Mutations in a nanobody designed against BEN domain-containing protein 5

Target, BEN domain-containing protein 5: MPTEETGSTPKGDSSEPILLQFHTGRRRQVHLGSGIWVDEEKWHQLQVTQGDSKYTKNLAVMIWGTDVLKNRSVTGVATKKKKDAIPKPPLSPHKLSIVRECLYDRIAQETVDETEIAQRLSKVNKYICEKIMDINKSCKNEERREAKYNLQ

Starting nanobody binder, numbered sequentially: QVQLVESGGGVVQAGGSLRLSCAASGSFSDINSVAWYRQAPGNVRRLVAAIAMKVGKTNYEDSVRGRFTISRDNAENTVSLQMNSLKPEDTAIYYCNVRLPRFLRSDEPHSWGQGTQVTVSS

Predicted starting complex, target first:
Amino acid sequence: MPTEETGSTPKGDSSEPILLQFHTGRRRQVHLGSGIWVDEEKWHQLQVTQGDSKYTKNLAVMIWGTDVLKNRSVTGVATKKKKDAIPKPPLSPHKLSIVRECLYDRIAQETVDETEIAQRLSKVNKYICEKIMDINKSCKNEERREAKYNLQ
Amino acid sequence: QVQLVESGGGVVQAGGSLRLSCAASGSFSDINSVAWYRQAPGNVRRLVAAIAMKVGKTNYEDSVRGRFTISRDNAENTVSLQMNSLKPEDTAIYYCNVRLPRFLRSDEPHSWGQGTQVTVSS
């Protein structure tokens, strides 16, 4: 099932490699700025997502991926509740700004009330933090399943 | 990339009406919002009215509320500003402004028209 097509570039020694790219069936991409590209079909599906929270969480996964997100914090603040909690590096500010701008675009299509826009945008970091916590909860559940096997 | 053409300006007596129109070379379907700004001589450009293009929610400067109406016509691909009960203080150059989504802009989130003069005589 995870046998995907090769990720190799269509870079050949041909003098006309661009024409071959149109025939290779390459997935189309959307550029969000600063070299950040996302899959076009996933981008369109994201645009019909209902709710700022779900939109923001799905966009964060598209930009960073779950593996990166689980190892980061939005602000870099470590919890004080566990001694072995290592401070996680913060998410990239420029990628955060892309998320904020994408959400702004969504909000700005729905309202022109600057107070509403500011209020809804203020929750971006909260939503991403919630997603990171959800990812880490899933990883912790897998660790518990492995520990269960060791009791036998 | 999106070019705007404003029309409908002119000279009118106080109490009269004008209808400004803003047309885009591309589709308004992907634009976040459209707004009208105005600038009187020696003053800063100020927001007059705005409309969110997906759901049509509007906002107005207090001095024009109840006199001006911003509306969209998706079939005509235009946004209009109906200006009623005009006053000499409404005299200004009126600019159409569109706010572009991130994927349609390079480095500029706004696109502006050339402006259309509205002059209200007493």
């Amino acid at each position: 099932m995870p046998t995907e097509e090769t990720g190799s570039t269509p870079k050949g020694d041909s003098s006309e490699p661009i024409l071959l790219q149109f025939h290779t069936g390459r997935r189309r991409q959307v550029h969000l700025g600063s070299g950040i590209w996302v899959d076009e079909e996933k981008w369109h599906q994201l645009q019909v997502t209902q709710g700022d929270s779900k939109y923001t969480k799905n966009l964060a996964v598209m930009i960073w991926g779950t593996d990166v997100l689980k190892n980061r914090s939005v602000t870099g603040v470590a919890t004080k509740k566990k001694k072995d909690a290592i401070p996680k590096p913060p998410l990239s500010p420029h990628k955060l700004s892309i998320v904020r701008e994408c959400l702004y675009d969504r909000i700005a299509q729905e309202t022109v009330d600057e107070t509403e826009i500011a209020q809804r945008l203020s929750k971006v970091n909260k939503y991403i933090c919630e997603k990171i916590m959800d990812i880490n909860k899933s990883c912790k559940n897998e660790e518990r399943r492995e520990a269960k096997y060791n009791l036998q | 990339q999106v070019q705007l053409v404003e029309s409908g300006g002119g000279v009118v007596q106080a109490g009269g009406s004008l209808r400004l129109s803003c047309a885009a070379s591309g589709s308004f379907s992907d634009i976040n919002s459209v707004a009208w700004y105005r600038q009187a001589p020696g003053n800063v450009r100020r927001l007059v009215a705005a409309i969110a293009m997906k759901v049509g929610k509007t906002n107005y400067e207090d001095s024009v509320r109840g006199r001006f109406t911003i509306s969209r016509d998706n079939a005509e691909n235009t946004v209009s500003l109906q200006m009623n009960s005009l006053k000499p203080e409404d005299t200004a150059i009126y600019y159409c402004n569109v706010r572009l989504p991130r994927f349609l802009r390079s480095d500029e989130p706004h696109s502006w028209g050339q402006g259309t003069q509205v002059t209200v005589s007493s």

All structures and binding outcomes described here were computed, not measured.

Step 1. Binder Ile51 was changed to Tyr, Lys57 to Phe and Phe103 to Ser. In CDR2, Ile51 had grazed target Val112, and Lys57 had packed against target Thr111 and formed a salt bridge with target Glu116. In CDR3, Phe103 had rested on target Trp43. The predicted call was worse. No reliable pose emerged, so the cause remained unclear, although Ser could hardly replace an aromatic ring against tryptophan.

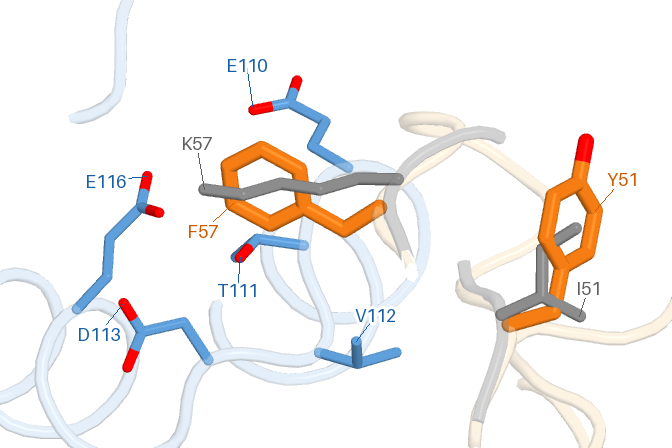
Binder Lys57 to Phe and Ile51 to Tyr, laid onto the parent's pose near target Thr111, Val112 and Glu116, with old side chains gray, new ones orange and target residues blue. Each close-up shows one of several predicted models, with close polar atoms joined by dashes; the text goes by what most predictions agree on, which may be fewer bonds.

Step 2. Binder Ala52 was changed to Ser, Val55 to Asn and Arg105 to Gly. Ala52 had lain against target Glu110 and Thr111, Val55 had touched the same glutamate, and Arg105 had no lasting contact. The predicted verdict was a loss. The complex could not be modelled with confidence, and no single mutation could be blamed.

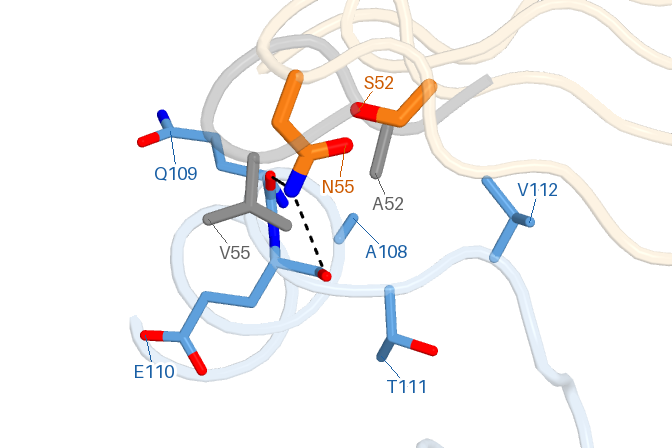
Binder Ala52 to Ser and Val55 to Asn, near target Glu110 and Thr111.

Step 3. Binder Val55, which lay against target Glu110, was changed alone to Thr. This was a predicted gain for binding, and the variant became the parent. Thr55 kept the packing and added a hydrogen bond to the target Glu110 backbone, while the pose shifted and binder Lys57 left target Thr111. Threonine probably helped by offering a hydroxyl within the shape of valine.

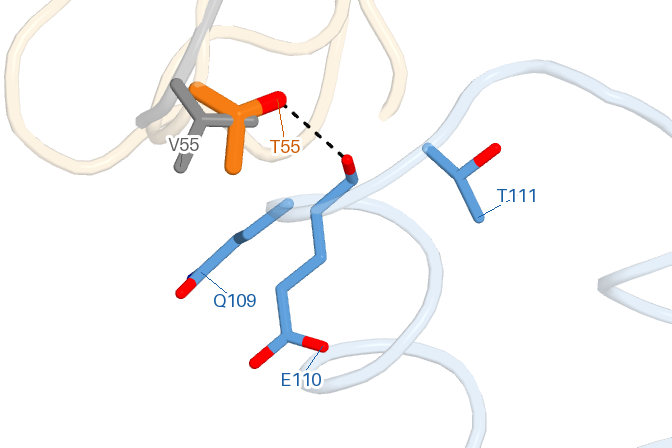
Binder Val55 to Thr beside target Glu110, with the old binder laid onto the new pose.

Step 4. Binder Lys57, now only brushing target Glu110, Val112 and Glu116, was changed to Val. The mutation was expected to leave affinity about intact, and the parent was retained. The pose shifted, and Val57 skimmed the first two of those residues. The lysine's charge apparently contributed little in this parent.

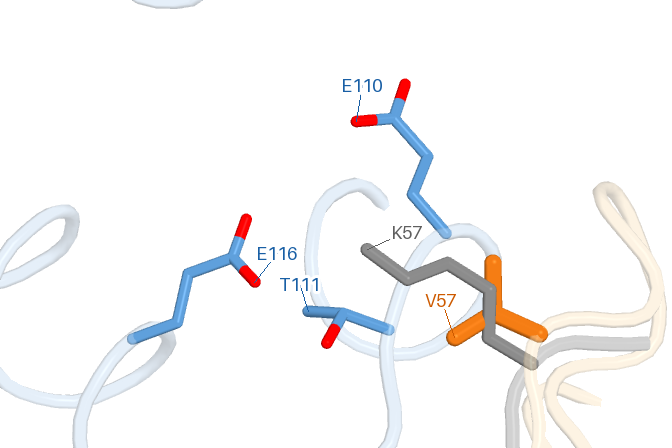
Binder Lys57 to Val, near target Glu110, Thr111 and Glu116.

Step 5. Binder Ser33 was changed to Asn and Ser106 to Gly. Ser33, in CDR1, had scarcely reached target Ala108 and Val112, and Ser106 had no stable contact. Predicted binding strength was higher than the parent's, and both mutations were carried forward. Asn33 hydrogen-bonded to the target Ala108 backbone and packed against target Val112, while Gly106 made no lasting contact. In the shifted pose, binder Arg99 traded a hydrogen bond to target Tyr104 for salt bridges with target Glu101 and Asp105, and binder Phe103 packed on target Trp43. The longer reach of Asn was a plausible cause, though it was not tested alone.

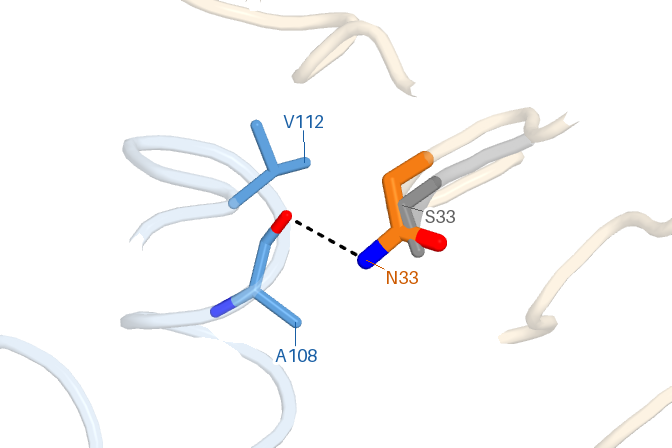
Binder Ser33 to Asn, beside target Ala108 and Val112.

Step 6. Binder Asn33 was changed to Ser and Thr55 to Val. They had hydrogen-bonded to the backbones of target Ala108 and Glu110, respectively. With these installed, the binder was predicted to be far inferior. Both bonds vanished, as did the salt bridges of binder Arg99 and one between binder Lys54 and target Glu110. Since Gly106 remained, the earlier gains probably rested mainly on the two polar side chains.

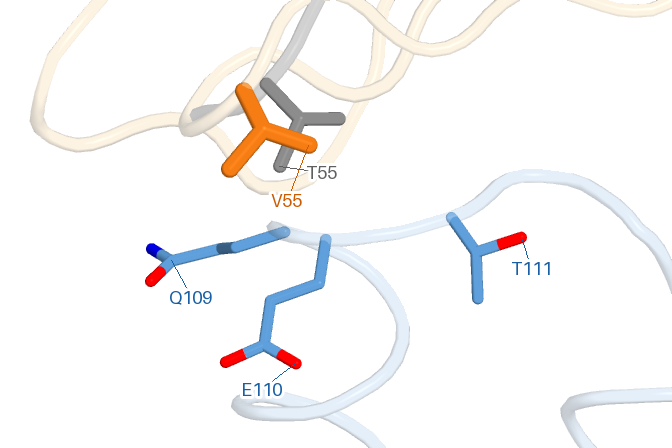
Binder Thr55 to Val, near target Gln109, Glu110 and Thr111.

Step 7. Binder Pro101, which packed against target Asp105, was changed to Arg, and Phe103, on target Trp43, to Tyr. The computed call was worse. Arg101 hydrogen-bonded to target Gln109, and Tyr103 touched target Trp43 and Cys102. However, binder Arg99 lost its salt bridge to target Glu101, and binder Arg102 its hydrogen bond to the target Leu32 backbone. Removing the rigid proline may have unsettled CDR3, but the two mutations were not separated here.

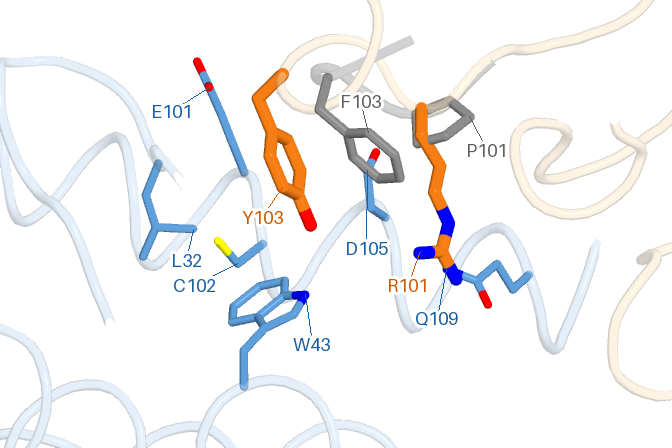
Binder Phe103 to Tyr and Pro101 to Arg near target Trp43, Asp105 and Gln109, with the old binder laid onto the new pose.

Step 8. Binder Val34, a CDR1 residue with no lasting target contact, was changed to Ala. The predicted verdict was neutral, and the parent stood. Ala34 likewise stayed clear of the target, which probably explained the tolerance. Binder Phe103 gained contact with target Leu32 as binder Arg102 lost it.

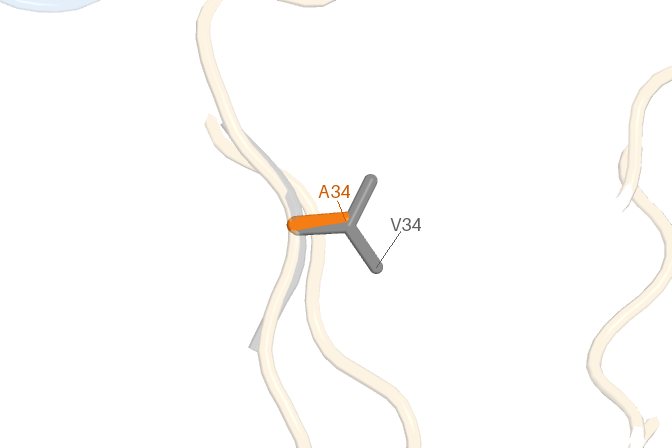
Binder Val34 to Ala, with the old binder laid onto the new pose and no target residue near enough to draw.

Step 9. Binder Ala52, nestled against target Glu110 and Thr111, was changed to Glu. This was a large predicted loss for binding. No dependable pose was found. A longer, acidic side chain would probably be crowded in this spot and repelled by the target's glutamate.

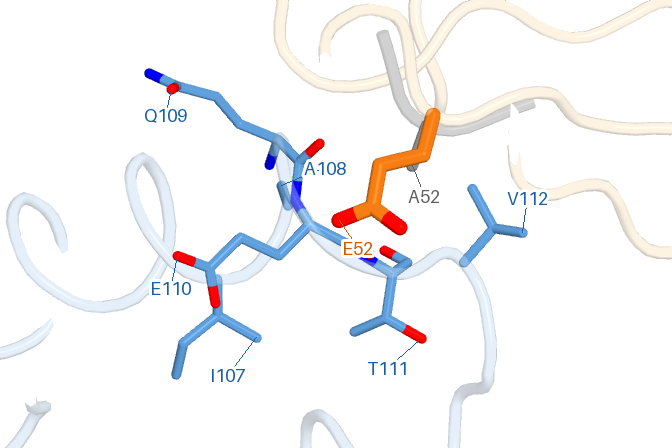
Binder Ala52 to Glu, laid onto the parent's pose near target Glu110 and Thr111.

Step 10. Binder Phe103 was changed to Tyr, Leu104 to Gly and Asp107 to Gly. Of these CDR3 residues, only Phe103 had a steady contact, with target Trp43. The mutations were expected to raise affinity, and all three entered the parent. Tyr103 covered target Val30, Leu32 and Trp43, and its backbone hydrogen-bonded to target Asp105. Gly104 formed a backbone-to-backbone hydrogen bond with target Leu32, while Gly107 stayed off the target. Binder Arg99 gained packing on target Ala108 but lost its salt bridge to target Glu101. Glycine's flexibility may have let the loop settle against the target's strand, although no mutation could be credited alone.

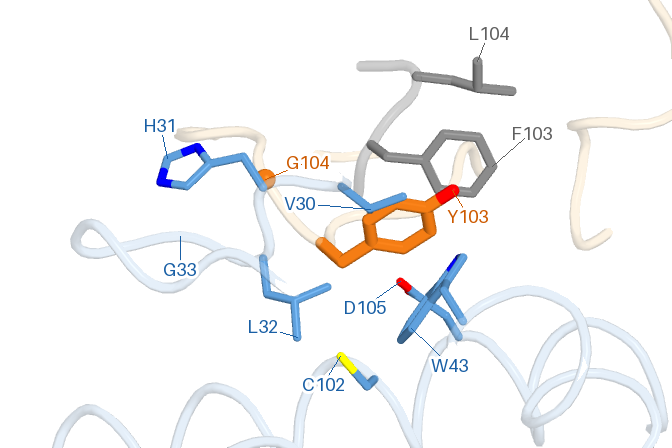
Binder Phe103 to Tyr and Leu104 to Gly near target Val30, Leu32 and Trp43, with the old binder laid onto the new pose.

Step 11. Binder Asn32 was changed to Leu, Leu100 to Lys and Arg102 to Asp. Asn32 had packed against target Ala108 and Gln109, Leu100 had grazed target Asp105, and Arg102 had formed a salt bridge with target Glu101. Modelled binding strength was lower than the parent's. Leu32 of the binder added packing on target Asp105, and Lys100 found no steady partner. Asp102 placed a negative charge beside target Glu101, a likely source of repulsion. The pose moved, breaking the hydrogen bond of binder Gly104.

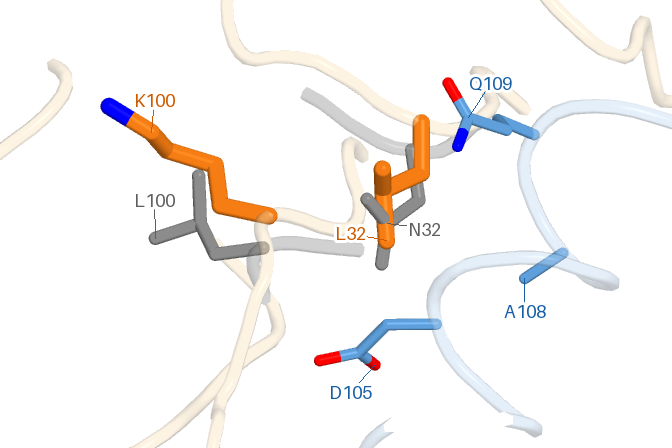
Binder Asn32 to Leu and Leu100 to Lys, near target Asp105, Ala108 and Gln109.

Step 12. Binder Asn32 was changed to Leu, Pro101 to Tyr and Gly104 to Ser. Asn32 had lain on target Ala108 and Gln109, Pro101 had brushed target Asp105, and Gly104 had bonded to the target Leu32 backbone. With these installed, the binder was predicted to be inferior, although the new leucine reached target Asp105 and Tyr101 hydrogen-bonded to target Gln109. Ser104 merely skimmed target His31, and binder Tyr103 lost its backbone bond to target Asp105. The two lost backbone bonds in CDR3 may have outweighed the new contacts.

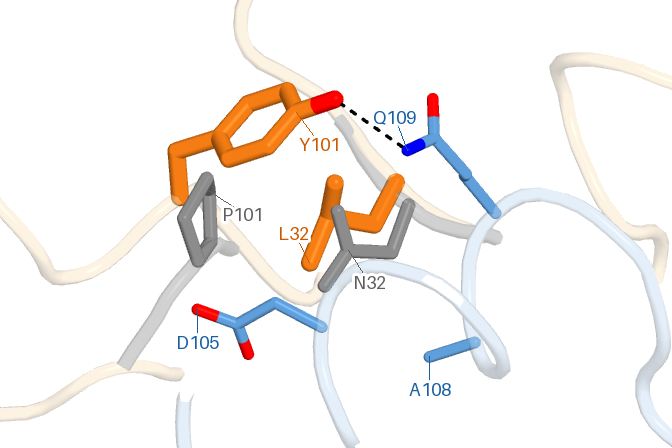
Binder Asn32 to Leu and Pro101 to Tyr, near target Asp105, Ala108 and Gln109.

Step 13. Binder Asn32 was changed to Lys, Ile51 to Trp and Thr55 to Asn. Asn32 had touched target Ala108 and Gln109, Ile51 had grazed target Val112, and Thr55 had bonded to the target Glu110 backbone. The predicted call was far worse. The new residues kept these contacts, and Lys32 added a hydrogen bond to target Gln109, so local changes did not explain the result. Farther away, binder Tyr103 left target Val30 and binder Gly104 lost its hydrogen bond.

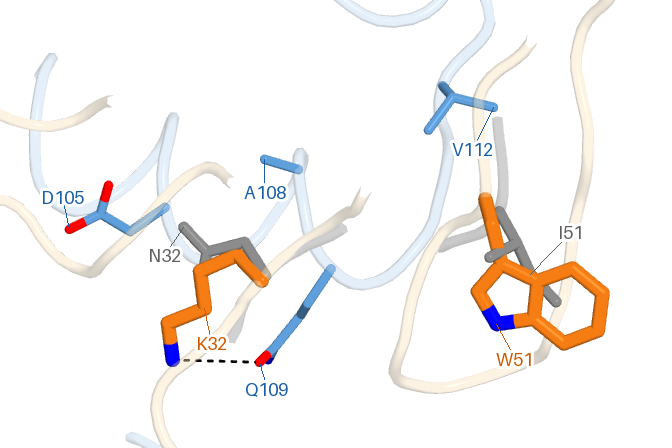
Binder Asn32 to Lys and Ile51 to Trp, near target Ala108, Gln109 and Val112.

Step 14. Binder Ala52 was changed to Thr, Arg99 to Lys and Tyr103 to Leu. Ala52 had packed on target Glu110 and Thr111, and Tyr103 on target Val30, Leu32 and Trp43. Arg99 had lain on target Tyr104 and Ala108 and paired with target Asp105. The computed verdict was a large loss. The pose shifted, Lys99 held no steady contact, and Leu103 exchanged target Val30 for target Glu101 and Cys102. Thr52 moved off target Glu110, while binder Lys54 and Thr55 lost their bonds to that residue. Added bulk at position 52 may have displaced CDR2, though any of the three could have contributed.

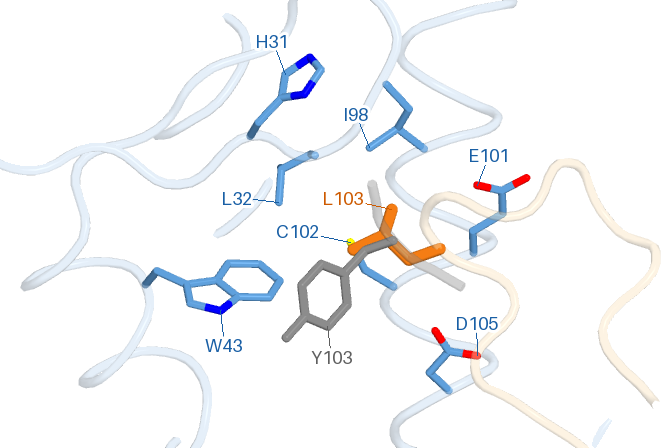
Binder Tyr103 to Leu, near target Leu32, Trp43, Glu101 and Cys102.

Step 15. Binder Lys54 was changed to Asn, Thr55 to Gln and Pro101 to Thr. Lys54 had bonded backbone to backbone with target Gln109 and paired with target Glu110. Thr55 had bonded to the target Glu110 backbone, and Pro101 had brushed target Asp105. The set was predicted to be roughly binding-neutral and was not carried forward. Asn54 and Gln55 both made backbone bonds to target Gln109, and Thr101 packed on target Asp105. New hydrogen bonds from binder Asn32 to target Asp105 and Gln109 may have helped offset the lost contacts of binder Lys54 and Arg99.

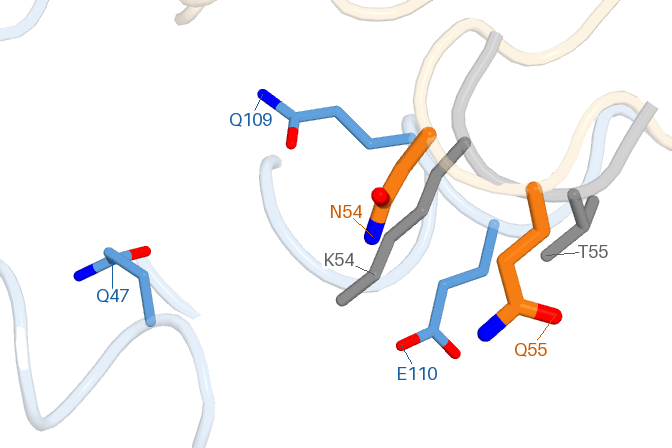
Binder Lys54 to Asn and Thr55 to Gln, near target Gln109 and Glu110.

Step 16. Binder Pro101, in slight contact with target Asp105, was changed alone to Arg. The mutation was expected to lower affinity greatly. Arg101 only skimmed target Gln47, Asp105 and Gln109. The pose shifted, binder Tyr103 left target Val30, and binder Gly104 lost its hydrogen bond. Because Thr had appeared in a neutral variant, and Arg and Tyr only in poorer ones, bulk at this position probably mattered more than the loss of proline.

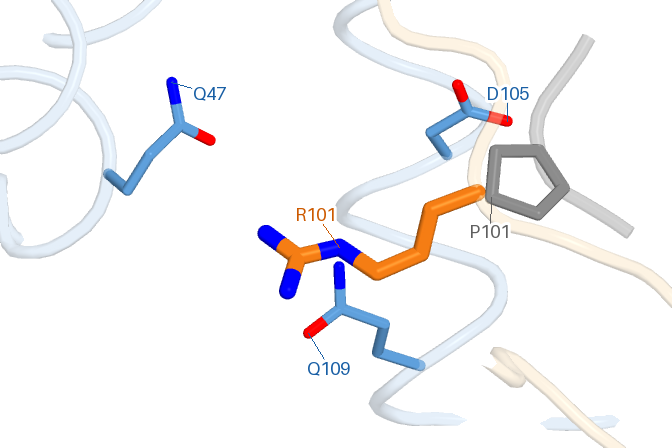
Binder Pro101 to Arg, near target Gln47, Asp105 and Gln109.

The best design came from step 10. It had a confidently modelled interface and was predicted to bind far better than the start. It carried Ser33 to Asn, Val55 to Thr, Phe103 to Tyr, Leu104 to Gly, Ser106 to Gly and Asp107 to Gly.

Final sequence: QVQLVESGGGVVQAGGSLRLSCAASGSFSDINNVAWYRQAPGNVRRLVAAIAMKTGKTNYEDSVRGRFTISRDNAENTVSLQMNSLKPEDTAIYYCNVRLPRYGRGGEPHSWGQGTQVTVSS

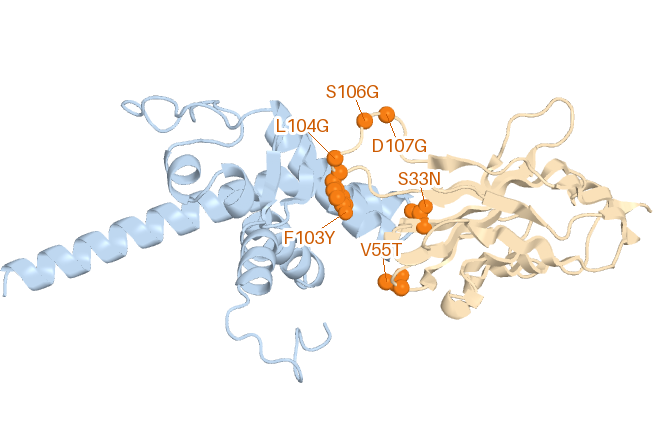
The final complex, with the target pale blue, the binder pale orange and side chains that differ from the start as orange spheres.

The predictions favored a binder that gripped the target backbone from Ala108 to Glu110, using short polar side chains at binder Asn33 and Thr55 and the main chain of binder Lys54, with a small Ala52 alongside. In CDR3, they favored Arg99 and Arg102 facing acidic target Asp105 and Glu101, aromatic Tyr103 over hydrophobic target Val30, Leu32 and Trp43, and Gly104 against the target Leu32 backbone. Binder positions 34 and 57 tolerated smaller side chains. The predictions argued against acidic residues at binder positions 52 and 102, bulk at 52 and 101, and, in most variants, changes that pulled CDR3 away from the target's strand, with the evidence firmest for the single mutations Ala52 to Glu and Pro101 to Arg.